Reading an Antibody Interface on Glutathione S-Transferase

The binder covers a mixed surface on its target, a glutathione S-transferase from Actinomycetes. Helical segments and adjoining loops lie beside strands, and acidic and basic side chains are interspersed with nonpolar ones.

Target sequence: MSPHRLFHLVPEAGWRGTGEAYAPDSLRTEGFVHLSTAAQVAGTAGRFFADVDDLLVLHVEVPTDDPHLRWEPAEGPRGTDDFPHYHRALPRHYVVATSRWRSGADRLGRES

The binder is an antibody Fv, starting from this sequence: VH: QVQLQESGPGLVKPSETLSLTCTVSGFPVSDNYKHWVRQAPGKGLEWLGVIFRIGKTHYNTPFTSRLTISVDTSKNQFSLKLSSVTAADTAVYYCARLFGGALDHWGQGTLVTVSS VL: EIVLTQSPDFQSVTPKEKVTITCRASQSVRDNLHWYQQKPDQSPKLLIKHASTLESGIPSRFSGSGSGTDFTLTINSLEAEDAATYYCQQTRKFPFTFGQGTKLEIK

Structure prediction before any mutation:
């Protein structure tokens, strides 16, 4: 199967770092990295990042057999939904692109 | 050091409201999902519900009309209220946190007896 | 609602023997299945998360396996302190549910 194409929202200052892996605060406080599907990302941006001026979207490809990717229930805009969580520091080489969050059409648009 | 501790009255009369508080130390109560679980004497564990980081809740089906879970970030506490109790609600009540997808820390539990 | 059925309900075991406890889910929980130990008059203690990941501080004689609907907790050489009730729990869908428990006693 193809890798999962997922997304991570982070203020630009929070993406800067060194090393082989990315460890946002949620890894320490919740035990995992928050990810979103393409359908989920706008809702997450609106609920948690509305006041962030320099918000990045990390485009993340996770192998389908990666044991640290788990789909777990959490609150979404229409009740509970399944969200992808990465239960380790995220390997930086899983980040295949970055873009800036913009209200509008092309921030996630990529030709396949 | 992560700790959770339940407190509240150990005896509640039928038809009244059971009210418990979980005091959290070693992490901000706002950081993760907060759960309540109970265990009737001699019985298994029963999940009651959760309050998410932003204050939304999800309750186990039998309790949706009677259960309220709430959070007080200024006291680093979260609470359970269960209305219209009967003897069937007699149990040890546990608070617990979800971390990394599992309930990794539990309070010591507090017995609540529902009796006339 | 996802029902978890443990087997056996009760087992009396000689020290140093291998113990196997099973948990069957009524529908797939993927690997969102966790094991807890509860000693008499104590709170539950997380042993294994996500079917097979041993929690920090838990002795290596405990292990877990399985995915989907069929899961196993194994104690490879039972010690007297392992006398307890063991519960599986799923966190795949709300409401979260526990198995009915398996009580282990020492002969």

HC and LC mark residues of the binder's heavy and light chains, numbered sequentially along each chain. All structures here are computed, and every verdict on binding is a prediction from the modelled interface rather than a measurement. Each mutant is made from the running best, initially the starting design, and compared with it.

Problem: Does LC D31S affect how the binder binds the target?

Solution: It doesn't appear to in the prediction, so the running best stays. In CDR-L1, the aspartate forms a salt bridge with target R70, and serine replaces this with a hydrogen bond. A neutral polar partner seems to serve the arginine about as well.

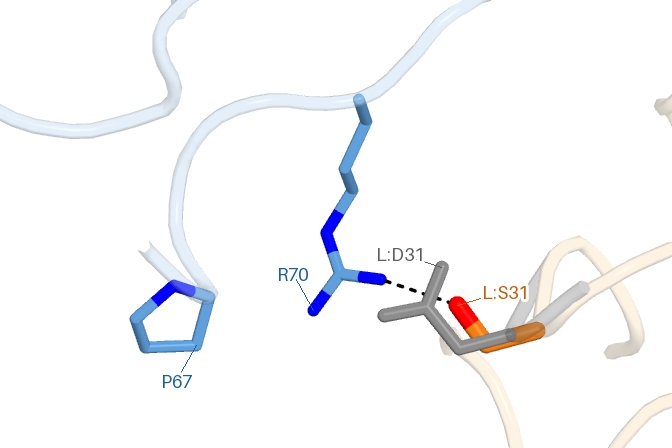
LC D31S beside target P67 and R70, with the old side chain gray, the new one orange and target residues blue. Only one of the repeated predictions is pictured each time, with dashes for its possible hydrogen bonds; only those that persist from model to model count as bonds in the text.

Problem: Is predicted binding stronger or weaker for HC F99Y + LC D31Y?

Solution: Weaker. HC Y99, in CDR-H3, keeps the phenylalanine's packing against target R28 through G31 and adds hydrogen bonds to the backbone of target L27 and R28. LC Y31 gives up the salt bridge, lying against target R70 and bonding to the backbone of target W71. Extra hydrogen bonds do not guarantee improvement, and either substitution could be responsible.

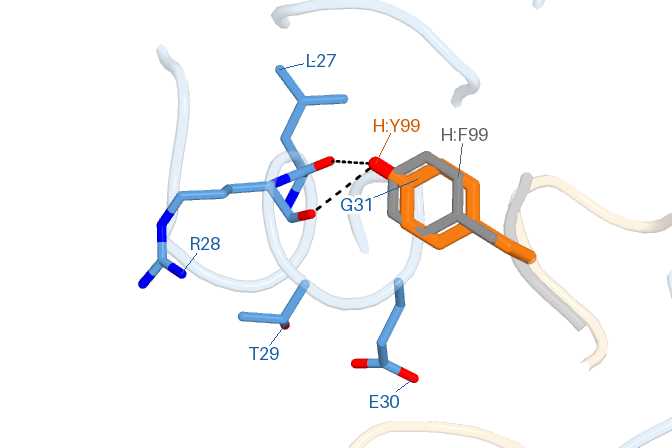
HC F99Y beside target L27 through G31.

Problem: If LC D31I were adopted, would it be worth keeping?

Solution: No, predicted binding declines sharply. Where aspartate pairs with target R70, the isoleucine mutant cannot be placed reliably, so its contacts are unknown. Since serine is tolerated, the likely trouble is a branched, nonpolar side chain beside the arginine, more than the missing charge.

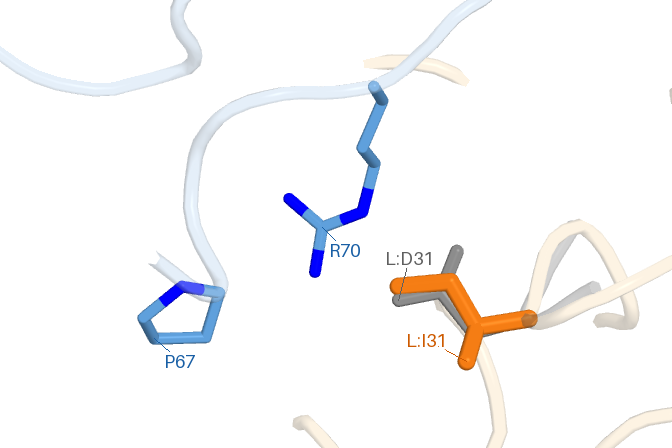
LC D31I laid onto the earlier design's pose, near target P67 and R70.

Problem: Is HC G100M worse at binding than the running best?

Solution: Yes, it is predicted to be far worse. This CDR-H3 position keeps its main-chain hydrogen bond to the backbone of target E30, and methionine adds packing on target G31. Those contacts don't explain the drop, though a long nonpolar side chain may be hard to accommodate here.

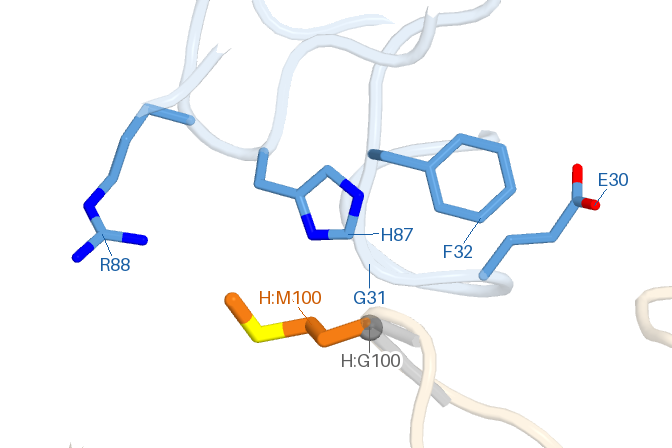
HC G100M among target E30, G31, F32, H87 and R88.

Problem: Does HC F99V make a difference to binding?

Solution: It seems to: predicted binding weakens. Phenylalanine spreads across target R28, T29, E30 and G31, where a helix runs into a loop, while valine reaches only E30. Being hydrophobic is apparently not enough without the ring's breadth.

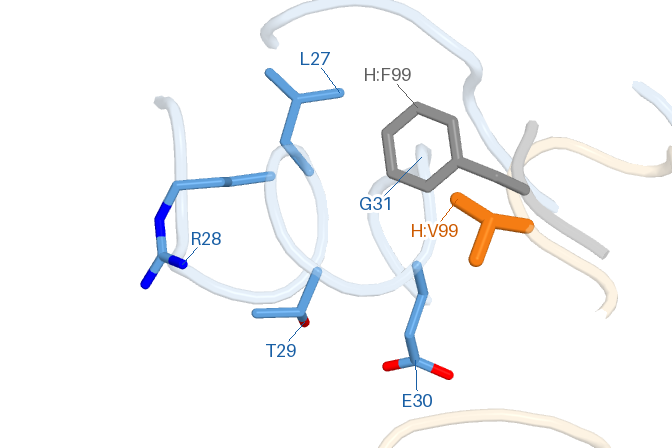
HC F99V next to target L27 through G31.

Problem: Which word fits binding by HC G101D, stronger or weaker?

Solution: Weaker, by a wide predicted margin. This CDR-H3 glycine only grazes target E72 and H87, and with aspartate the complex has no dependable modelled arrangement. One plausible reading is that the new side chain takes up scarce room while bringing negative charge toward the glutamate.

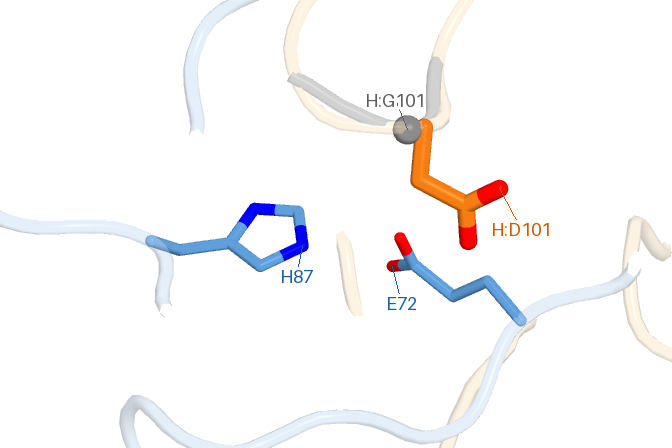
HC G101D with target E72 and H87.

Problem: Would LC N32Y + LC F94R be worth keeping for binding purposes?

Solution: No, computed binding falls steeply. In the running best, LC N32 in CDR-L1 hydrogen-bonds to the backbone of target W71, and LC F94 in CDR-L3 rests on target P73 and T80. The mutant's placement is too uncertain to read new contacts, and the effects of the two substitutions cannot be separated.

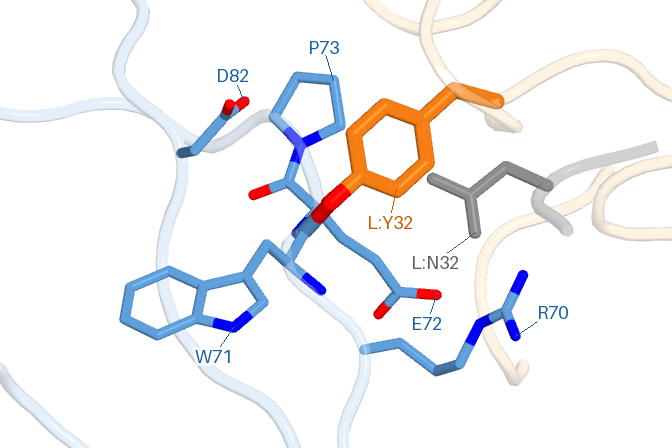
LC N32Y near target R70 through P73 and D82.

Problem: Does HC Y33K + LC D31E bind worse than the running best?

Solution: No, the predictions are comparable, and the pair is not retained. In CDR-H1, tyrosine's packing on target A74 gives way to a lysine that just brushes P73 and A74. LC E31 scarcely meets target R70, and HC R53 stops packing on target E30. A new salt bridge between LC R30 and target D82 may offset these losses.

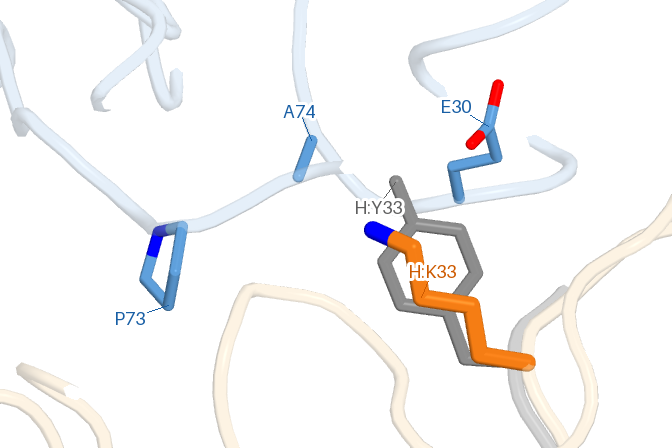
HC Y33K with target E30, P73 and A74.

Problem: Does HC D31N affect how the binder binds?

Solution: It seems to: predicted binding improves, and this becomes the running best. Both side chains sit against target T29 from CDR-H1, so the contacts don't account for the gain. Removing a negative charge in the neighbourhood of target E30 is one possible reason.

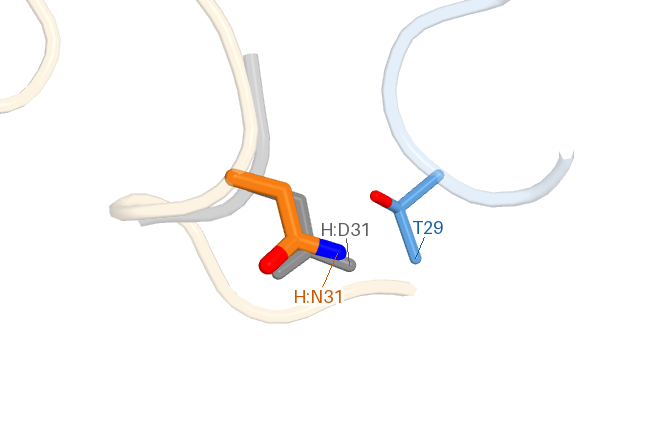
HC D31N beside target T29.

Problem: Is binding stronger or weaker with HC F99N?

Solution: Much weaker, as modelled. Like valine, asparagine keeps only target E30 out of the stretch that phenylalanine covers. Elsewhere, HC R53 gains packing on target F48, and HC K56 no longer sits near the like-charged target R47. Neither appears to make up for exchanging a broad ring for a small polar group.

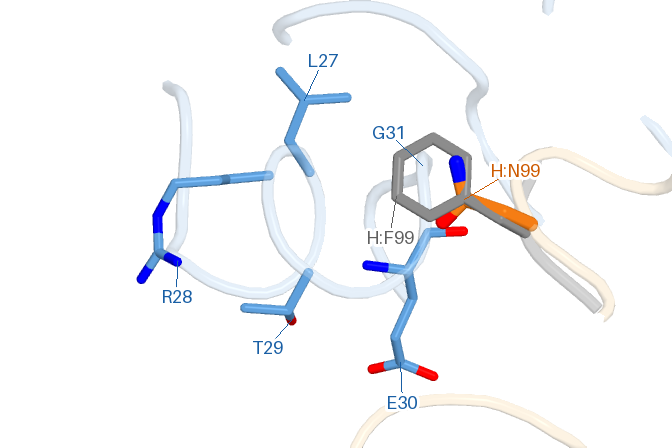
HC F99N alongside target L27 through G31.

Problem: If HC N32R were adopted, would it earn its place?

Solution: No, predicted binding declines greatly. The CDR-H1 asparagine hydrogen-bonds to the backbone of target T29, whereas arginine makes only glancing contact with target E30. Although HC R53 picks up target F48, the short amide probably has a fit that the long, charged side chain cannot reproduce.

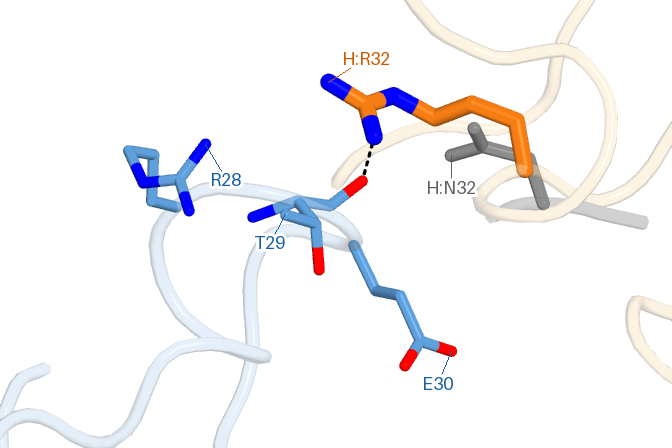
HC N32R near target R28, T29 and E30.

Problem: Is HC Y33Q worse at binding than the running best?

Solution: No, it is predicted to be better, and it joins HC D31N in the running best. Tyrosine leans on target A74, while glutamine hydrogen-bonds to the backbone of target P73. This strand seems to reward a well-placed polar bond, which the earlier lysine does not form.

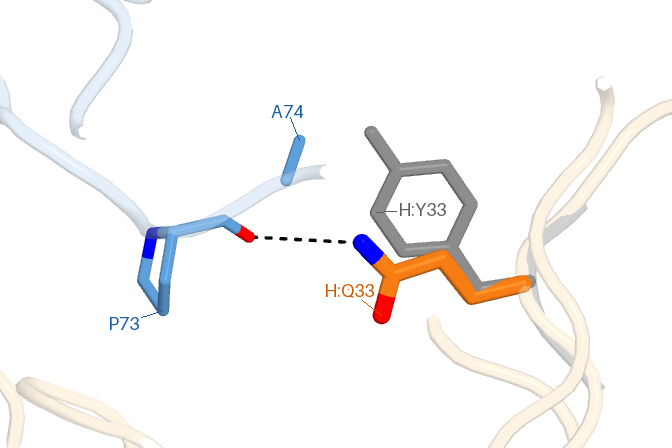
HC Y33Q beside target P73 and A74.

Problem: Does HC K56G + LC T53E change binding?

Solution: It seems to: computed binding improves, and both substitutions are carried forward. HC K56, in CDR-H2, lies against target E75 but holds its positive charge near target R47. Glycine removes that charge and bonds to E75 through its own backbone. In CDR-L2, LC T53 has no consistent partner, whereas glutamate forms salt bridges with target R70 and R88.

Elsewhere, HC F52 gains packing on target T80, while target R70 gains packing from LC D31 and a hydrogen bond from LC H50. Both substitutions plausibly improve the match of charges, but neither can be credited alone.

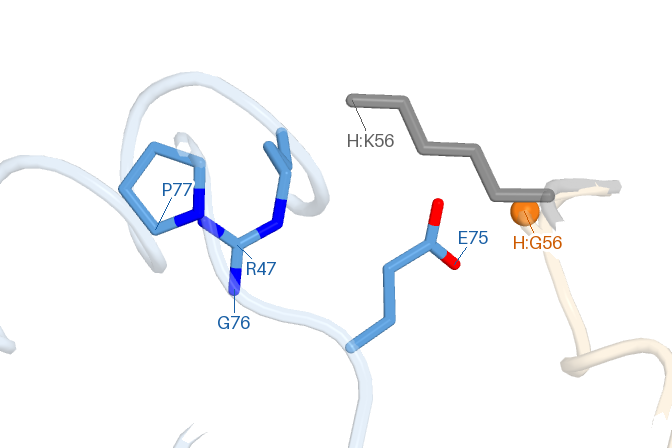
HC K56G with target R47, E75, G76 and P77.

Problem: Is HC N31D + LC K93Q a stronger or a weaker binder?

Solution: Neither; predicted binding is about equal, and the running best stays. HC residue 31 meets target T29 either way, and LC residue 93, in CDR-L3, only skims target P73 before and after. Reversing the earlier gain might be expected to cost something. The glutamine could be compensating, or the asparagine may matter less in this background; the contacts don't say.

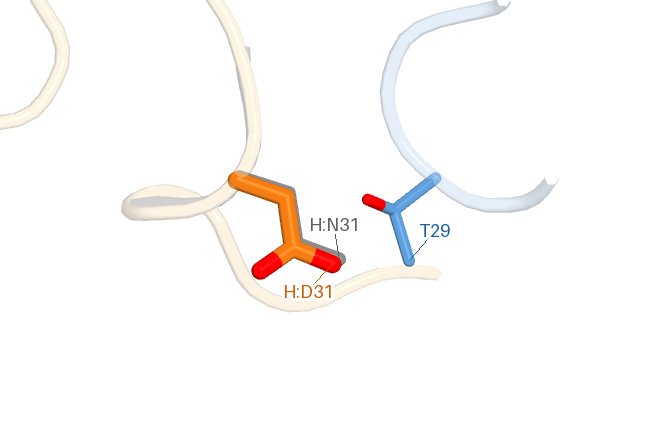
HC N31D next to target T29.

Problem: Would LC D31Q + LC R92I be worth keeping?

Solution: Not especially; predicted binding barely changes, and the pair is set aside. LC Q31 loses the salt bridge and packing with target R70, and LC H50 loses its hydrogen bond there. In CDR-L3, LC R92 bonds to the backbone of target W71 and pairs with target D82, while isoleucine hardly reaches either. HC R53 gains packing on target F48, but the contacts leave this tolerance largely unexplained.

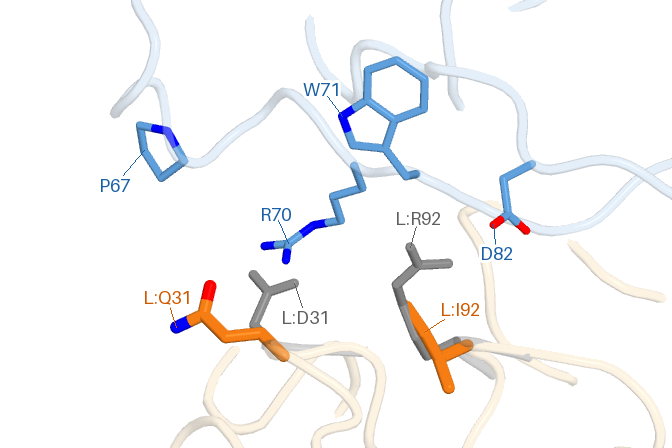
LC D31Q + LC R92I among target P67, R70, W71 and D82.

Problem: Does LC F94N bind worse than the running best?

Solution: No, they are computed to be comparable, so phenylalanine stays. Asparagine still rests on target P73 and T80. HC H58 gains a hydrogen bond to T80 as HC F52 loses its packing there. Unlike HC position 99, this position seems not to need an aromatic ring.

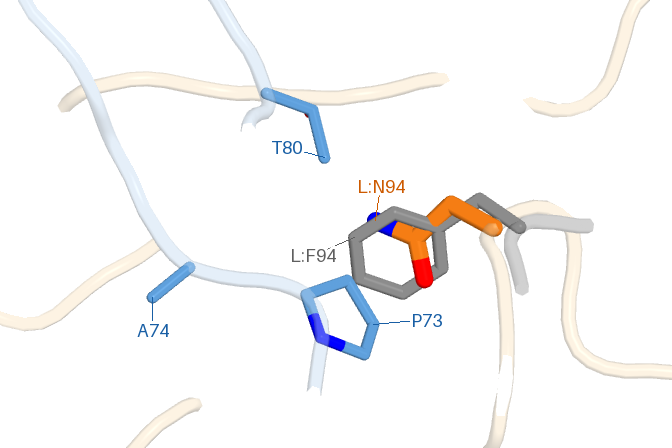
LC F94N near target P73, A74 and T80.

Problem: Does HC G101L have an effect on binding?

Solution: It seems to: modelled binding weakens. Leucine presses on target F32 and E72, where glycine makes little contact. However, HC Q33 loses its bond to target P73, LC H50 loses its bond to target R70, and LC N32 switches from the backbone of target W71 to E72. The added bulk probably displaces useful interactions along the strand.

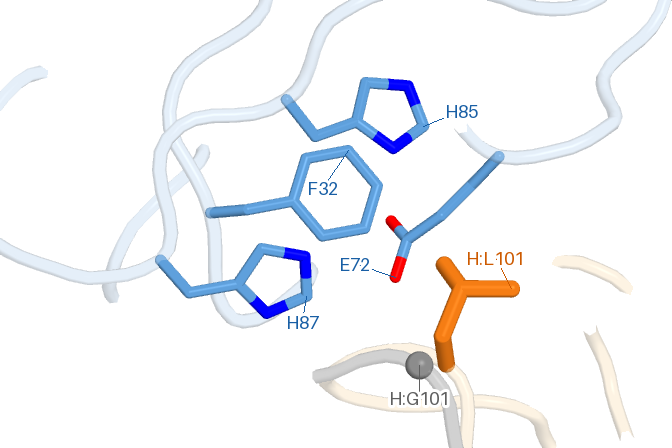
HC G101L among target F32, E72, H85 and H87.

Problem: Which describes binding by HC G100N, stronger or weaker?

Solution: Neither; the prediction is about equal, and glycine stays. The backbone bond to target E30 persists, and asparagine adds a hydrogen bond to target H87. Set beside methionine, this suggests that the position accepts a compact polar side chain more readily than a long nonpolar one.

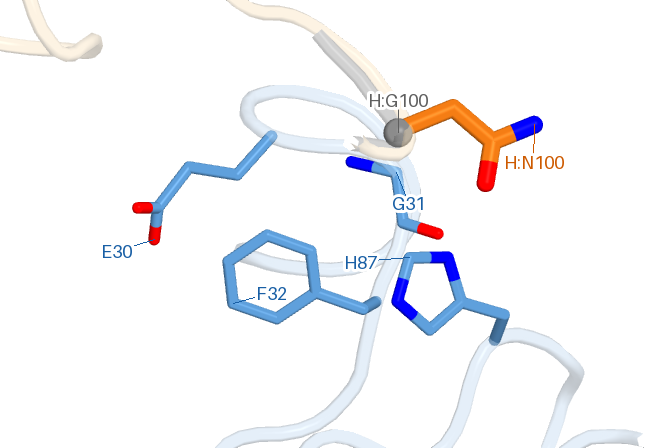
HC G100N with target E30, G31, F32 and H87.

The best design overall carries HC D31N + HC Y33Q + HC K56G + LC T53E and is predicted to bind far better than the start.

Its sequence is: VH: QVQLQESGPGLVKPSETLSLTCTVSGFPVSNNQKHWVRQAPGKGLEWLGVIFRIGGTHYNTPFTSRLTISVDTSKNQFSLKLSSVTAADTAVYYCARLFGGALDHWGQGTLVTVSS VL: EIVLTQSPDFQSVTPKEKVTITCRASQSVRDNLHWYQQKPDQSPKLLIKHASELESGIPSRFSGSGSGTDFTLTINSLEAEDAATYYCQQTRKFPFTFGQGTKLEIK

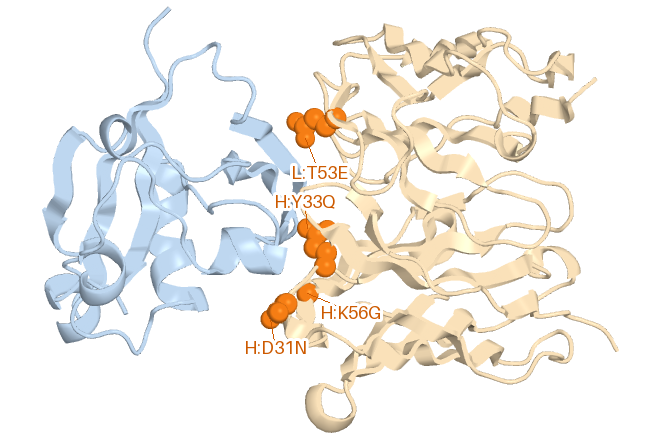
The whole final complex, with the target pale blue, the binder pale orange and side chains that differ from the start as orange spheres.

Along target R28 through G31, the predictions favor a broad phenylalanine ring at HC 99 and an asparagine at HC 32 that reaches the backbone of target T29. Target E30 is held by a salt bridge from HC R53 and by the backbone of HC 100. Neutral asparagine is favored at HC 31, though its advantage may depend on context.

Along the target's strands, they favor glutamine at HC 33 bonding to the backbone of target P73, with HC F52, HC I54 and LC F96 supplying packing in the model. They also favor, as a pair, glycine at HC 56 near target R47 and glutamate at LC 53 facing target R70 and R88. LC 31 accepts several polar side chains, LC 94 accepts asparagine, and the salt bridge from LC 92 appears dispensable.

The predictions argue against small replacements for HC F99, arginine at HC 32, isoleucine at LC 31 and the LC N32Y + LC F94R pair. In CDR-H3 they favor keeping the ring's neighbours compact: glycine or asparagine rather than methionine at HC 100, and glycine rather than an acidic or bulky residue at HC 101.